# Designing a minibinder against a BrnT family toxin

The target is a bacterial BrnT family toxin.

Target sequence: MKLVWDTQKRNKNLQKHGLAFEDADQVFMRPTLEFLDDRFEYGEDRWIAIGMLGVQCVALVYTEQGEALRVISMRKATKEEQNAYEKAVLF

Starting binder sequence: QSEKEIVREFIARLRGASSLEEVLEAIEAFSDKIEDVEVQLSGDTAVVVYRVRGSPRWYLYEFELQ

Predicted structure:
């Protein structure tokens, strides 16, 4: 899987959330629960993937860029997102 | 046809549904492309969870019945 990102956004995300975009491919190596955010104000469709990074449930926002995925942000999943993930993926 | 294109088409079909019966019809119309479908209703809010056939990714779409 090929991932790309903006370096300044990667650094800000790491500072704010303690999560490195370099780890996003690990999230996709396990099952994910995904949502499409197709609001026209973005100019492109954004996807939210709820998945696991180690023992932590995370929310990864990305868009498609050719055959690569462009990582936009990564943060801890909310309790609601984690509950949805567990219900869909684990059962 | 790509996985994300299938998802977008299915969402478009679900968005027009006004009843559980129409949701089930939409699922049947996509049965050759999606699998492992679960539907939940709470009032007029529907939640559909599914996979595209052959994909490890789960998708969730939440919407209001029309």
């Amino acid at each position: 899987m090929k991932l790309v990102w903006d370096t300044q956004k990667r650094n800000k995300n790491l500072q704010k959330h303690g999560l490195a975009f370099e780890d996003a491919d690990q999230v996709f190596m396990r099952p994910t629960l995904e949502f499409l955010d197709d609001r026209f104000e973005y100019g492109e469709d954004r996807w939210i993937a709820i998945g696991m990074l180690g023992v932590q449930c995370v929310a990864l926002v990305y868009t498609e860029q050719g055959e690569a995925l462009r990582v936009i942000s990564m943060r801890k999943a909310t309790k609601e997102e984690q509950n949805a993930y567990e219900k869909a993926v684990l059962f | 046809q790509s996985e994300k294109e299938i998802v977008r088409e299915f969402i478009a079909r679900l968005r027009g549904a006004s009843s559980l019966e129409e949701v089930l019809e939409a699922i049947e119309a996509f049965s050759d492309k999606i699998e492992d479908v679960e539907v939940q209703l709470s009032g007029d809010t529907a939640v559909v969870v599914y996979r595209v056939r052959g994909s490890p990714r789960w998708y969730l779409y939440e919407f209001e019945l029309q």

All structures and outcomes here come from computed predictions of the interface, not from measurements.

## The strand pairing and its neighbours

Will Pro56His/Trp58Tyr/Leu60Met let the binder engage the target more strongly? No, it is predicted to bind about as strongly, so the starting design remains the incumbent, the best so far. Binder Tyr58 keeps tryptophan's backbone hydrogen bonds to target Thr32 and Glu34, and still rests against target Leu33 and Val89. Binder Met60 loses contact with target Phe35, while His56 gains a hydrogen bond to the backbone of target Phe28.

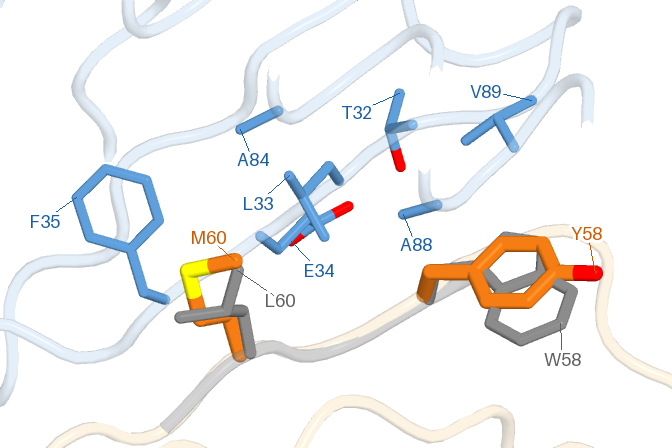
Trp58Tyr/Leu60Met near target Leu33, Phe35 and Val89, with old side chains gray, new ones orange and target residues blue. Throughout, dashed lines are the polar contacts of just the one model drawn; only those that persist from model to model count as bonds in the text.

If the binder carried Arg15Glu/Leu60Arg, would its binding get stronger? No, it is predicted to weaken instead. Binder position 15 loses its salt bridge to target Asp38, and Arg60 leaves target Phe35 while bringing a charge beside hydrophobic Leu33. Either change could be responsible.

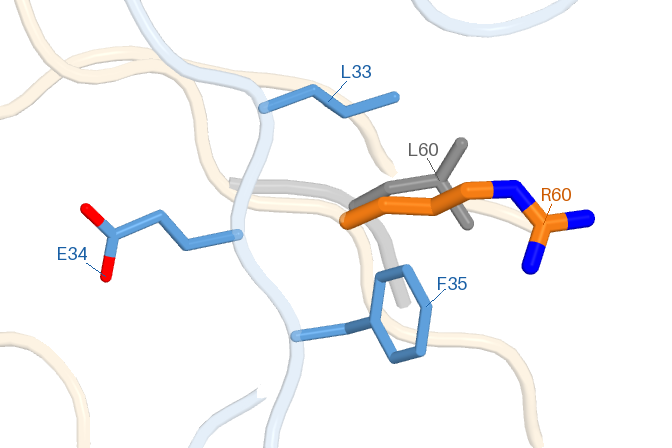
Leu60Arg beside target Leu33, Glu34 and Phe35.

What happens to affinity when Arg57Glu/Leu60Asn is introduced into the binder? Predicted affinity falls. Binder Glu57 hydrogen-bonds to target Thr32, but replaces a salt bridge to target Glu34 with a nearby like charge. Binder Lys4 also loses its bridge to that glutamate. Repulsion is a plausible cause, though binder Asn60 may also be too polar for target Leu33 and Phe35.

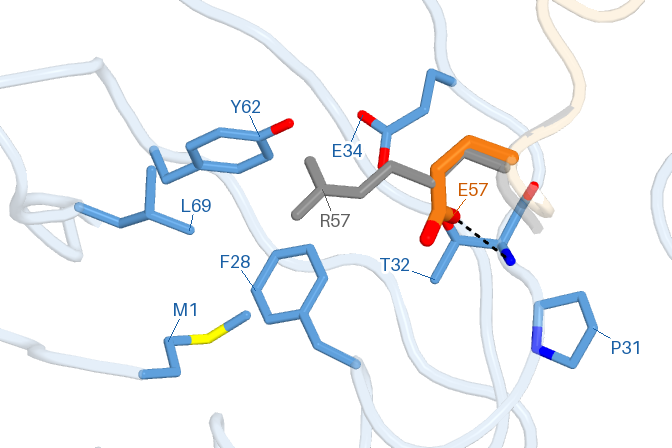
Arg57Glu near target Phe28, Thr32, Glu34 and Tyr62.

Will Ser55Gly/Tyr59Trp let the binder engage the target more strongly? Yes, more strongly in the prediction, and this design becomes the incumbent. Binder Trp59 lies against target Glu34 and Trp47, as tyrosine did, and its larger ring may fill the space better. Nearby contacts are both gained and lost. Binder position 55 makes no lasting contact either way, but glycine could help by relaxing its loop.

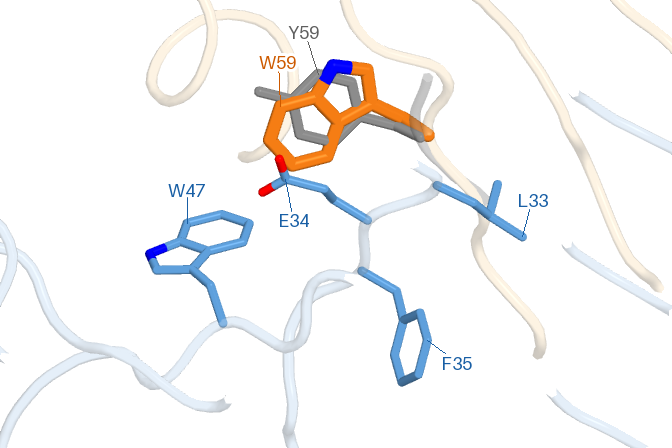
Tyr59Trp beside target Glu34, Phe35 and Trp47.

If the binder carried Lys4Ser/Val49Tyr, would its binding get stronger? No, predicted binding is far weaker, with no reliable bound arrangement to inspect. Serine is probably too short to replace binder Lys4, which reaches from the first helix to target Trp47, Tyr62 and Glu64. On the binder's second strand, tyrosine might crowd target Leu33 and Ala88, which valine only grazes.

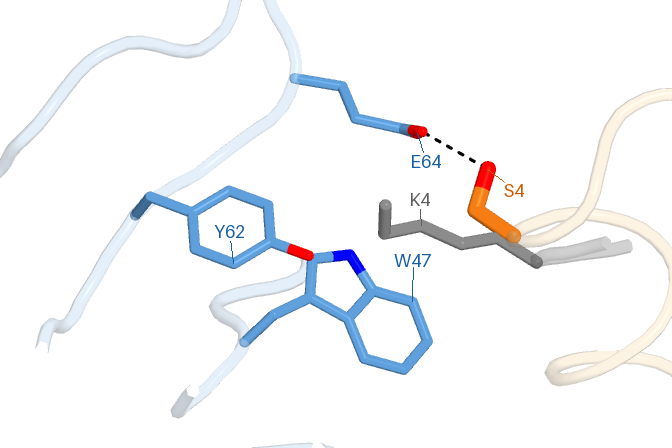
Lys4Ser with target Trp47, Tyr62 and Glu64.

What happens to affinity when the binder takes Glu38Val/Arg57Asn? Predicted affinity holds steady, and the incumbent stays. Binder position 57 trades its salt bridge with target Glu34 for hydrogen bonds to target Thr32, suggesting that the bridge is replaceable. Binder position 38 gives up only a marginal contact with target Lys87.

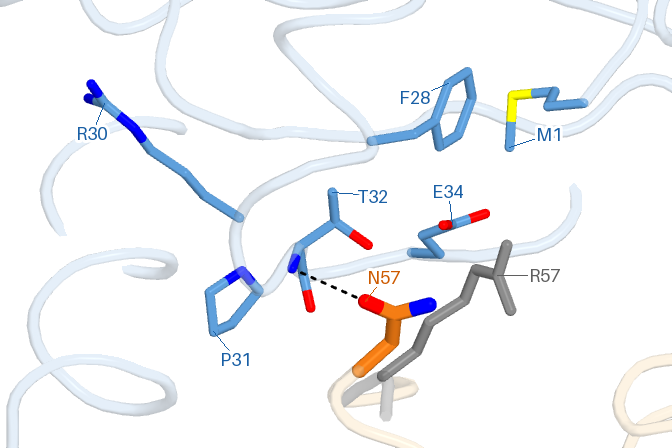
Arg57Asn near target Phe28, Thr32 and Glu34.

Will Glu38Arg/Arg57Leu/Trp58Tyr let the binder engage the target more strongly? No, far less strongly by prediction, and the binder cannot be placed with confidence. Its Leu57 cannot form a salt bridge to target Glu34, and its Arg38 might repel target Lys87. Trp58Tyr is tolerated in the first round's combination, so the cause remains uncertain.

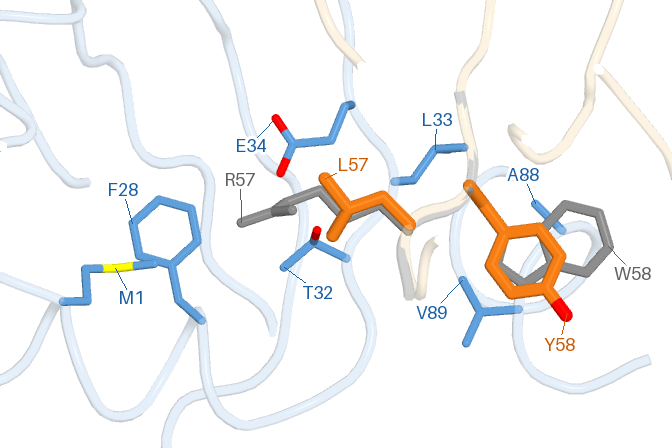
Arg57Leu/Trp58Tyr with target Thr32, Leu33, Glu34 and Val89.

## The first helix and the surface around target Trp47

If the binder carried Lys4Leu/Arg8Lys/Leu60Met, would its binding get stronger? Yes, it is predicted to get stronger, and all three changes enter the incumbent. Binder Leu4 still covers target Trp47 and Glu64, though it loses the hydrogen bond to Tyr62. Binder Lys8 preserves the salt bridges to target Asp45 and Glu64, and Met60 meets target Phe35 instead of Leu33. Elsewhere, binder Ile11 shifts from target Leu36 to Trp47, and polar links to target Asp38 and Lys87 disappear. The fit may be better, but the contacts single out no cause.

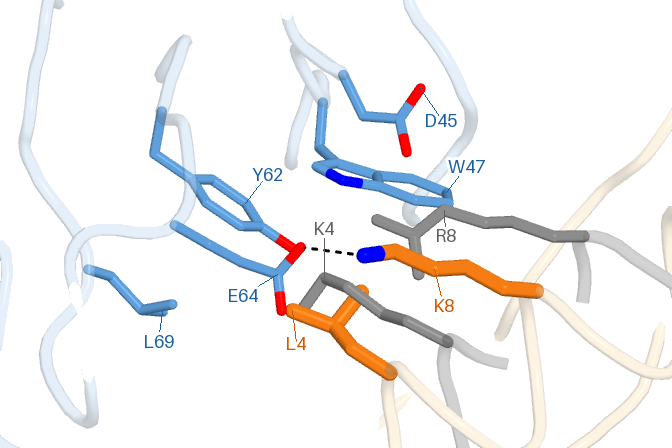
Lys4Leu/Arg8Lys among target Asp45, Trp47, Tyr62 and Glu64.

What happens to affinity when Lys8Gln/Ile11Leu is introduced into the binder? Computed affinity falls sharply. Binder Gln8 still touches target Trp47 and hydrogen-bonds to Asp45, but the salt bridges to target Asp45 and Glu64 are gone. Binder Leu11 reaches both target Leu36 and Trp47, so the lost positive charge is the likelier explanation.

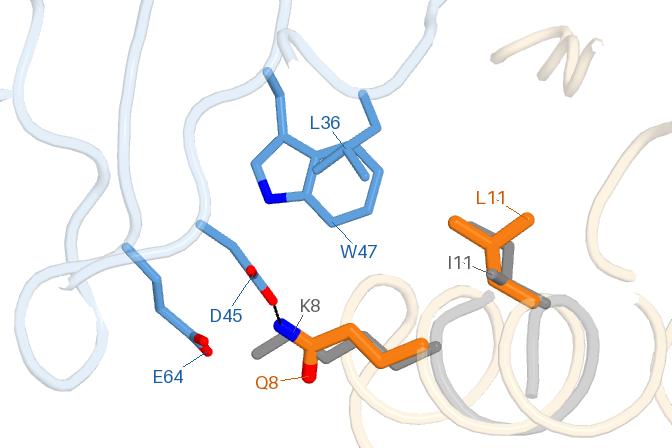
Lys8Gln/Ile11Leu near target Leu36, Asp45, Trp47 and Glu64.

Will Leu4Arg/Val7Lys/Lys8Arg let the binder engage the target more strongly? No, modelled binding is far weaker. The new side chains all form salt bridges to target Glu64, while binder position 8 lets go of target Asp45 and Trp47. The positive charges may crowd one another, and lysine may suit target Trp47 less well than compact valine does.

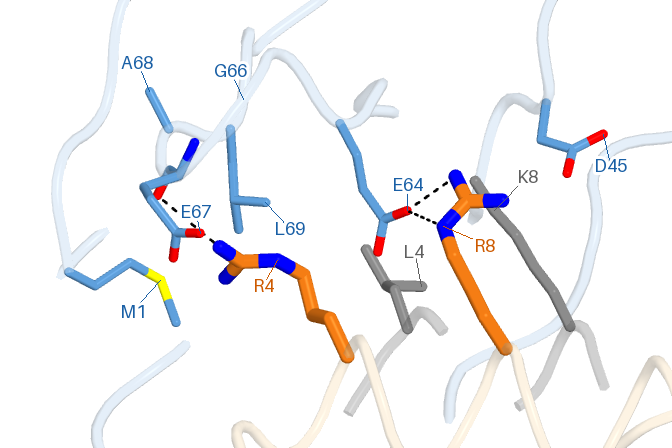
Leu4Arg/Lys8Arg near target Asp45, Glu64 and Leu69.

If the binder carried Lys8Tyr/Val49Met/Trp59Arg, would its binding get stronger? No, it is predicted to weaken greatly, and no dependable complex emerges. The binder loses both the charge facing target Asp45 and Glu64 and the tryptophan against target Glu34 and Trp47. These losses probably matter more than enlarging binder Val49, which merely brushes target Ala88.

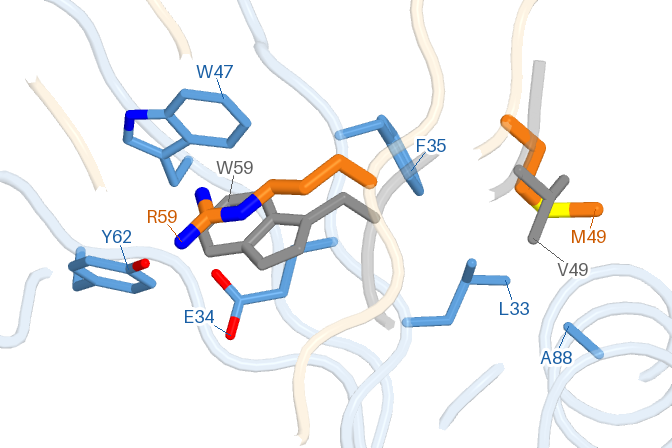
Val49Met/Trp59Arg with target Glu34, Phe35, Trp47 and Ala88.

What happens to affinity when the binder takes Leu4Arg/Ile34Val/Arg57Ala? Predicted affinity rises, giving a new incumbent. Binder Arg4 keeps leucine's packing on target Trp47 and Glu64, and adds a hydrogen bond to target Tyr62 and a salt bridge to Glu64. Binder Lys8 gives up that glutamate but holds target Asp45. Binder Ala57 simply rests on target Glu34, without arginine's polar bonds, and the binder's Val34 makes no lasting target contact. The binder also regains contact with target Leu36 and Lys87. Its Arg4 may work better beside Val7 and Lys8 because each charge has its own partner, although no change is tested alone.

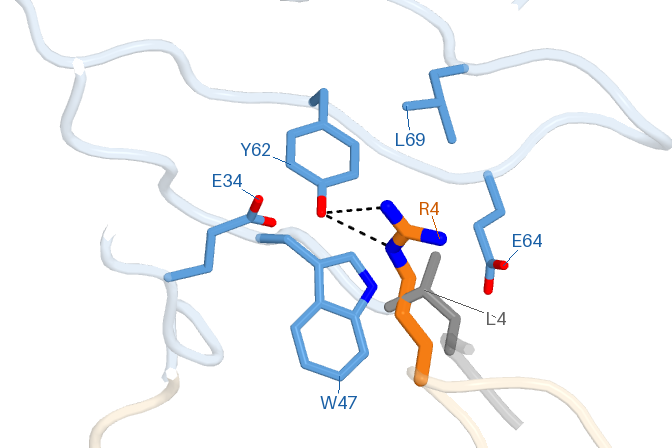
Leu4Arg among target Trp47, Tyr62 and Glu64.

## The periphery and the aromatic centre

Will Gln1Met/Gln40Asp/Pro56Gly let the binder engage the target more strongly? No, about as strongly in the prediction, so none is kept. On the binder's first strand, Asp40 turns a hydrogen bond with target Lys87 into a salt bridge, which may add little if water competes for both charges. Binder positions 1 and 56 have no persistent target contact before or after.

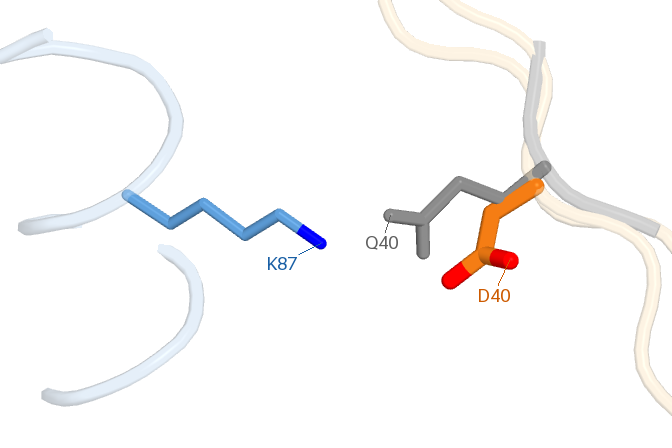
Gln40Asp beside target Lys87.

If the binder carried Val7Thr/Trp59Arg, would its binding get stronger? No, it is expected to weaken sharply. Binder Arg59 gains a salt bridge to target Glu34 but forfeits tryptophan's packing across target Glu34, Phe35 and Trp47. A charge pair seems a poor substitute for that broad ring. Binder Thr7 still touches target Trp47, though its greater polarity may add to the loss.

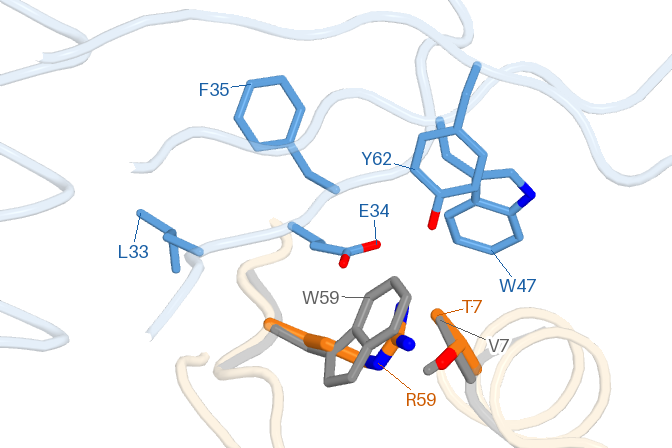
Val7Thr/Trp59Arg near target Glu34, Phe35 and Trp47.

What happens to affinity when Glu22Asp/Val23Ile is introduced into the binder? Predicted affinity holds steady, and the incumbent stays. Both are conservative changes in the binder's second helix, where neither the old nor the new residues engage the target.

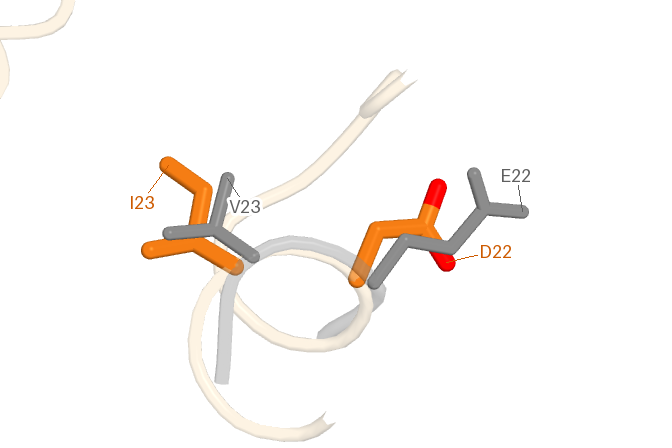
Glu22Asp/Val23Ile, with no target residue near enough to draw.

Will Ala29Gly/Gln40Asp let the binder engage the target more strongly? No, computed binding is about the same, and neither change is kept. Binder Asp40 again swaps a hydrogen bond for a salt bridge to target Lys87 without evident benefit. Binder position 29, in the second helix, stays out of the interface.

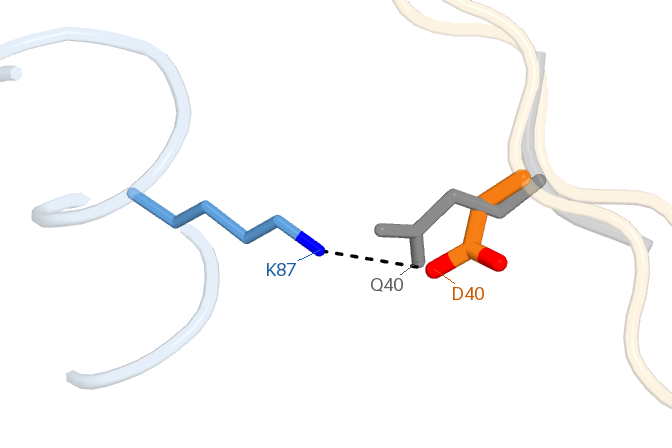
Gln40Asp facing target Lys87.

If the binder carried Ile11Leu/Trp58Ser/Trp59Tyr, would its binding get stronger? No, it is predicted to be far weaker. Binder Ser58 preserves the backbone pairing but no longer reaches target Val89, and binder Tyr59 and Met60 both lose target Phe35. Binder Leu11 retains target Leu36, so reduced packing along the strand is the likely cause.

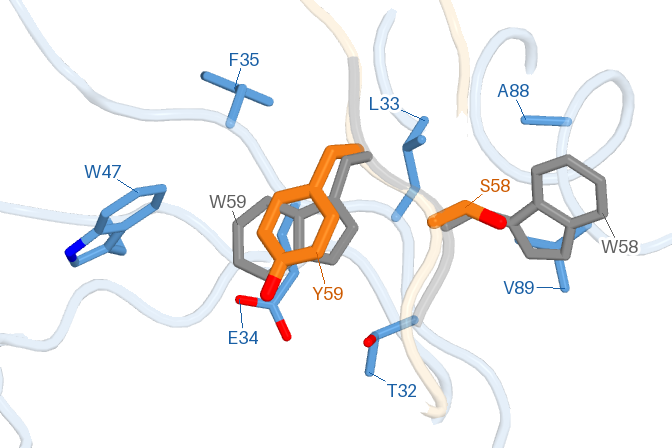
Trp58Ser/Trp59Tyr near target Leu33, Phe35, Trp47 and Val89.

## The whole interface

The best design is the incumbent from the Leu4Arg/Ile34Val/Arg57Ala round. It differs from the start by Lys4Arg/Arg8Lys/Ile34Val/Ser55Gly/Arg57Ala/Tyr59Trp/Leu60Met and is predicted to bind far better, through a confidently modelled interface.

Final binder sequence: QSEREIVKEFIARLRGASSLEEVLEAIEAFSDKVEDVEVQLSGDTAVVVYRVRGGPAWWMYEFELQ

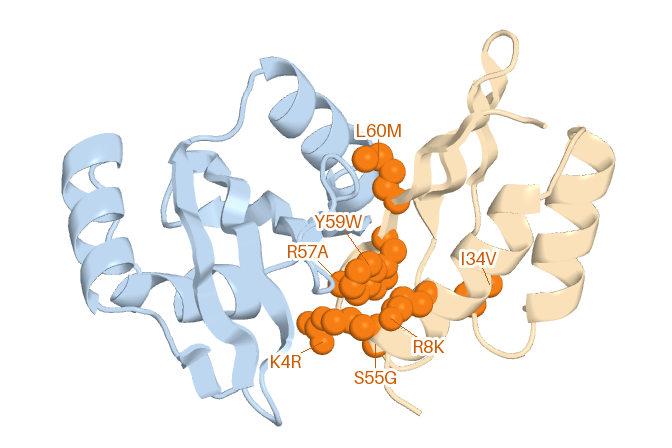
The final complex, with the target pale blue, the binder pale orange and side chains that differ from the start as orange spheres.

The predictions favor a binder whose third strand pairs with the backbone of target Thr32 and Glu34 and covers the surrounding surface with large, mostly nonpolar side chains. Binder Trp58 lies on target Leu33 and Val89, Trp59 on target Glu34, Phe35 and Trp47, and Met60 on target Leu33 and Phe35. Binder position 57 can be small and neutral.

On the binder's first helix, they favor hydrophobic Val7 and Ile11 against target Trp47 and Leu36, respectively, and a positive charge at position 8 for target Asp45. Binder position 4 suits a side chain long enough to reach target Trp47, with arginine also bonding to target Tyr62 and Glu64.

Because the changes come in groups, the warnings are inferences. In the binder, the predictions argue against serine at 4 or 58, a neutral residue at 8, simultaneous positive charges at 4, 7 and 8, glutamate at 57, and arginine or asparagine at 60. They also disfavor trading the aromatic ring at 59 for a salt bridge.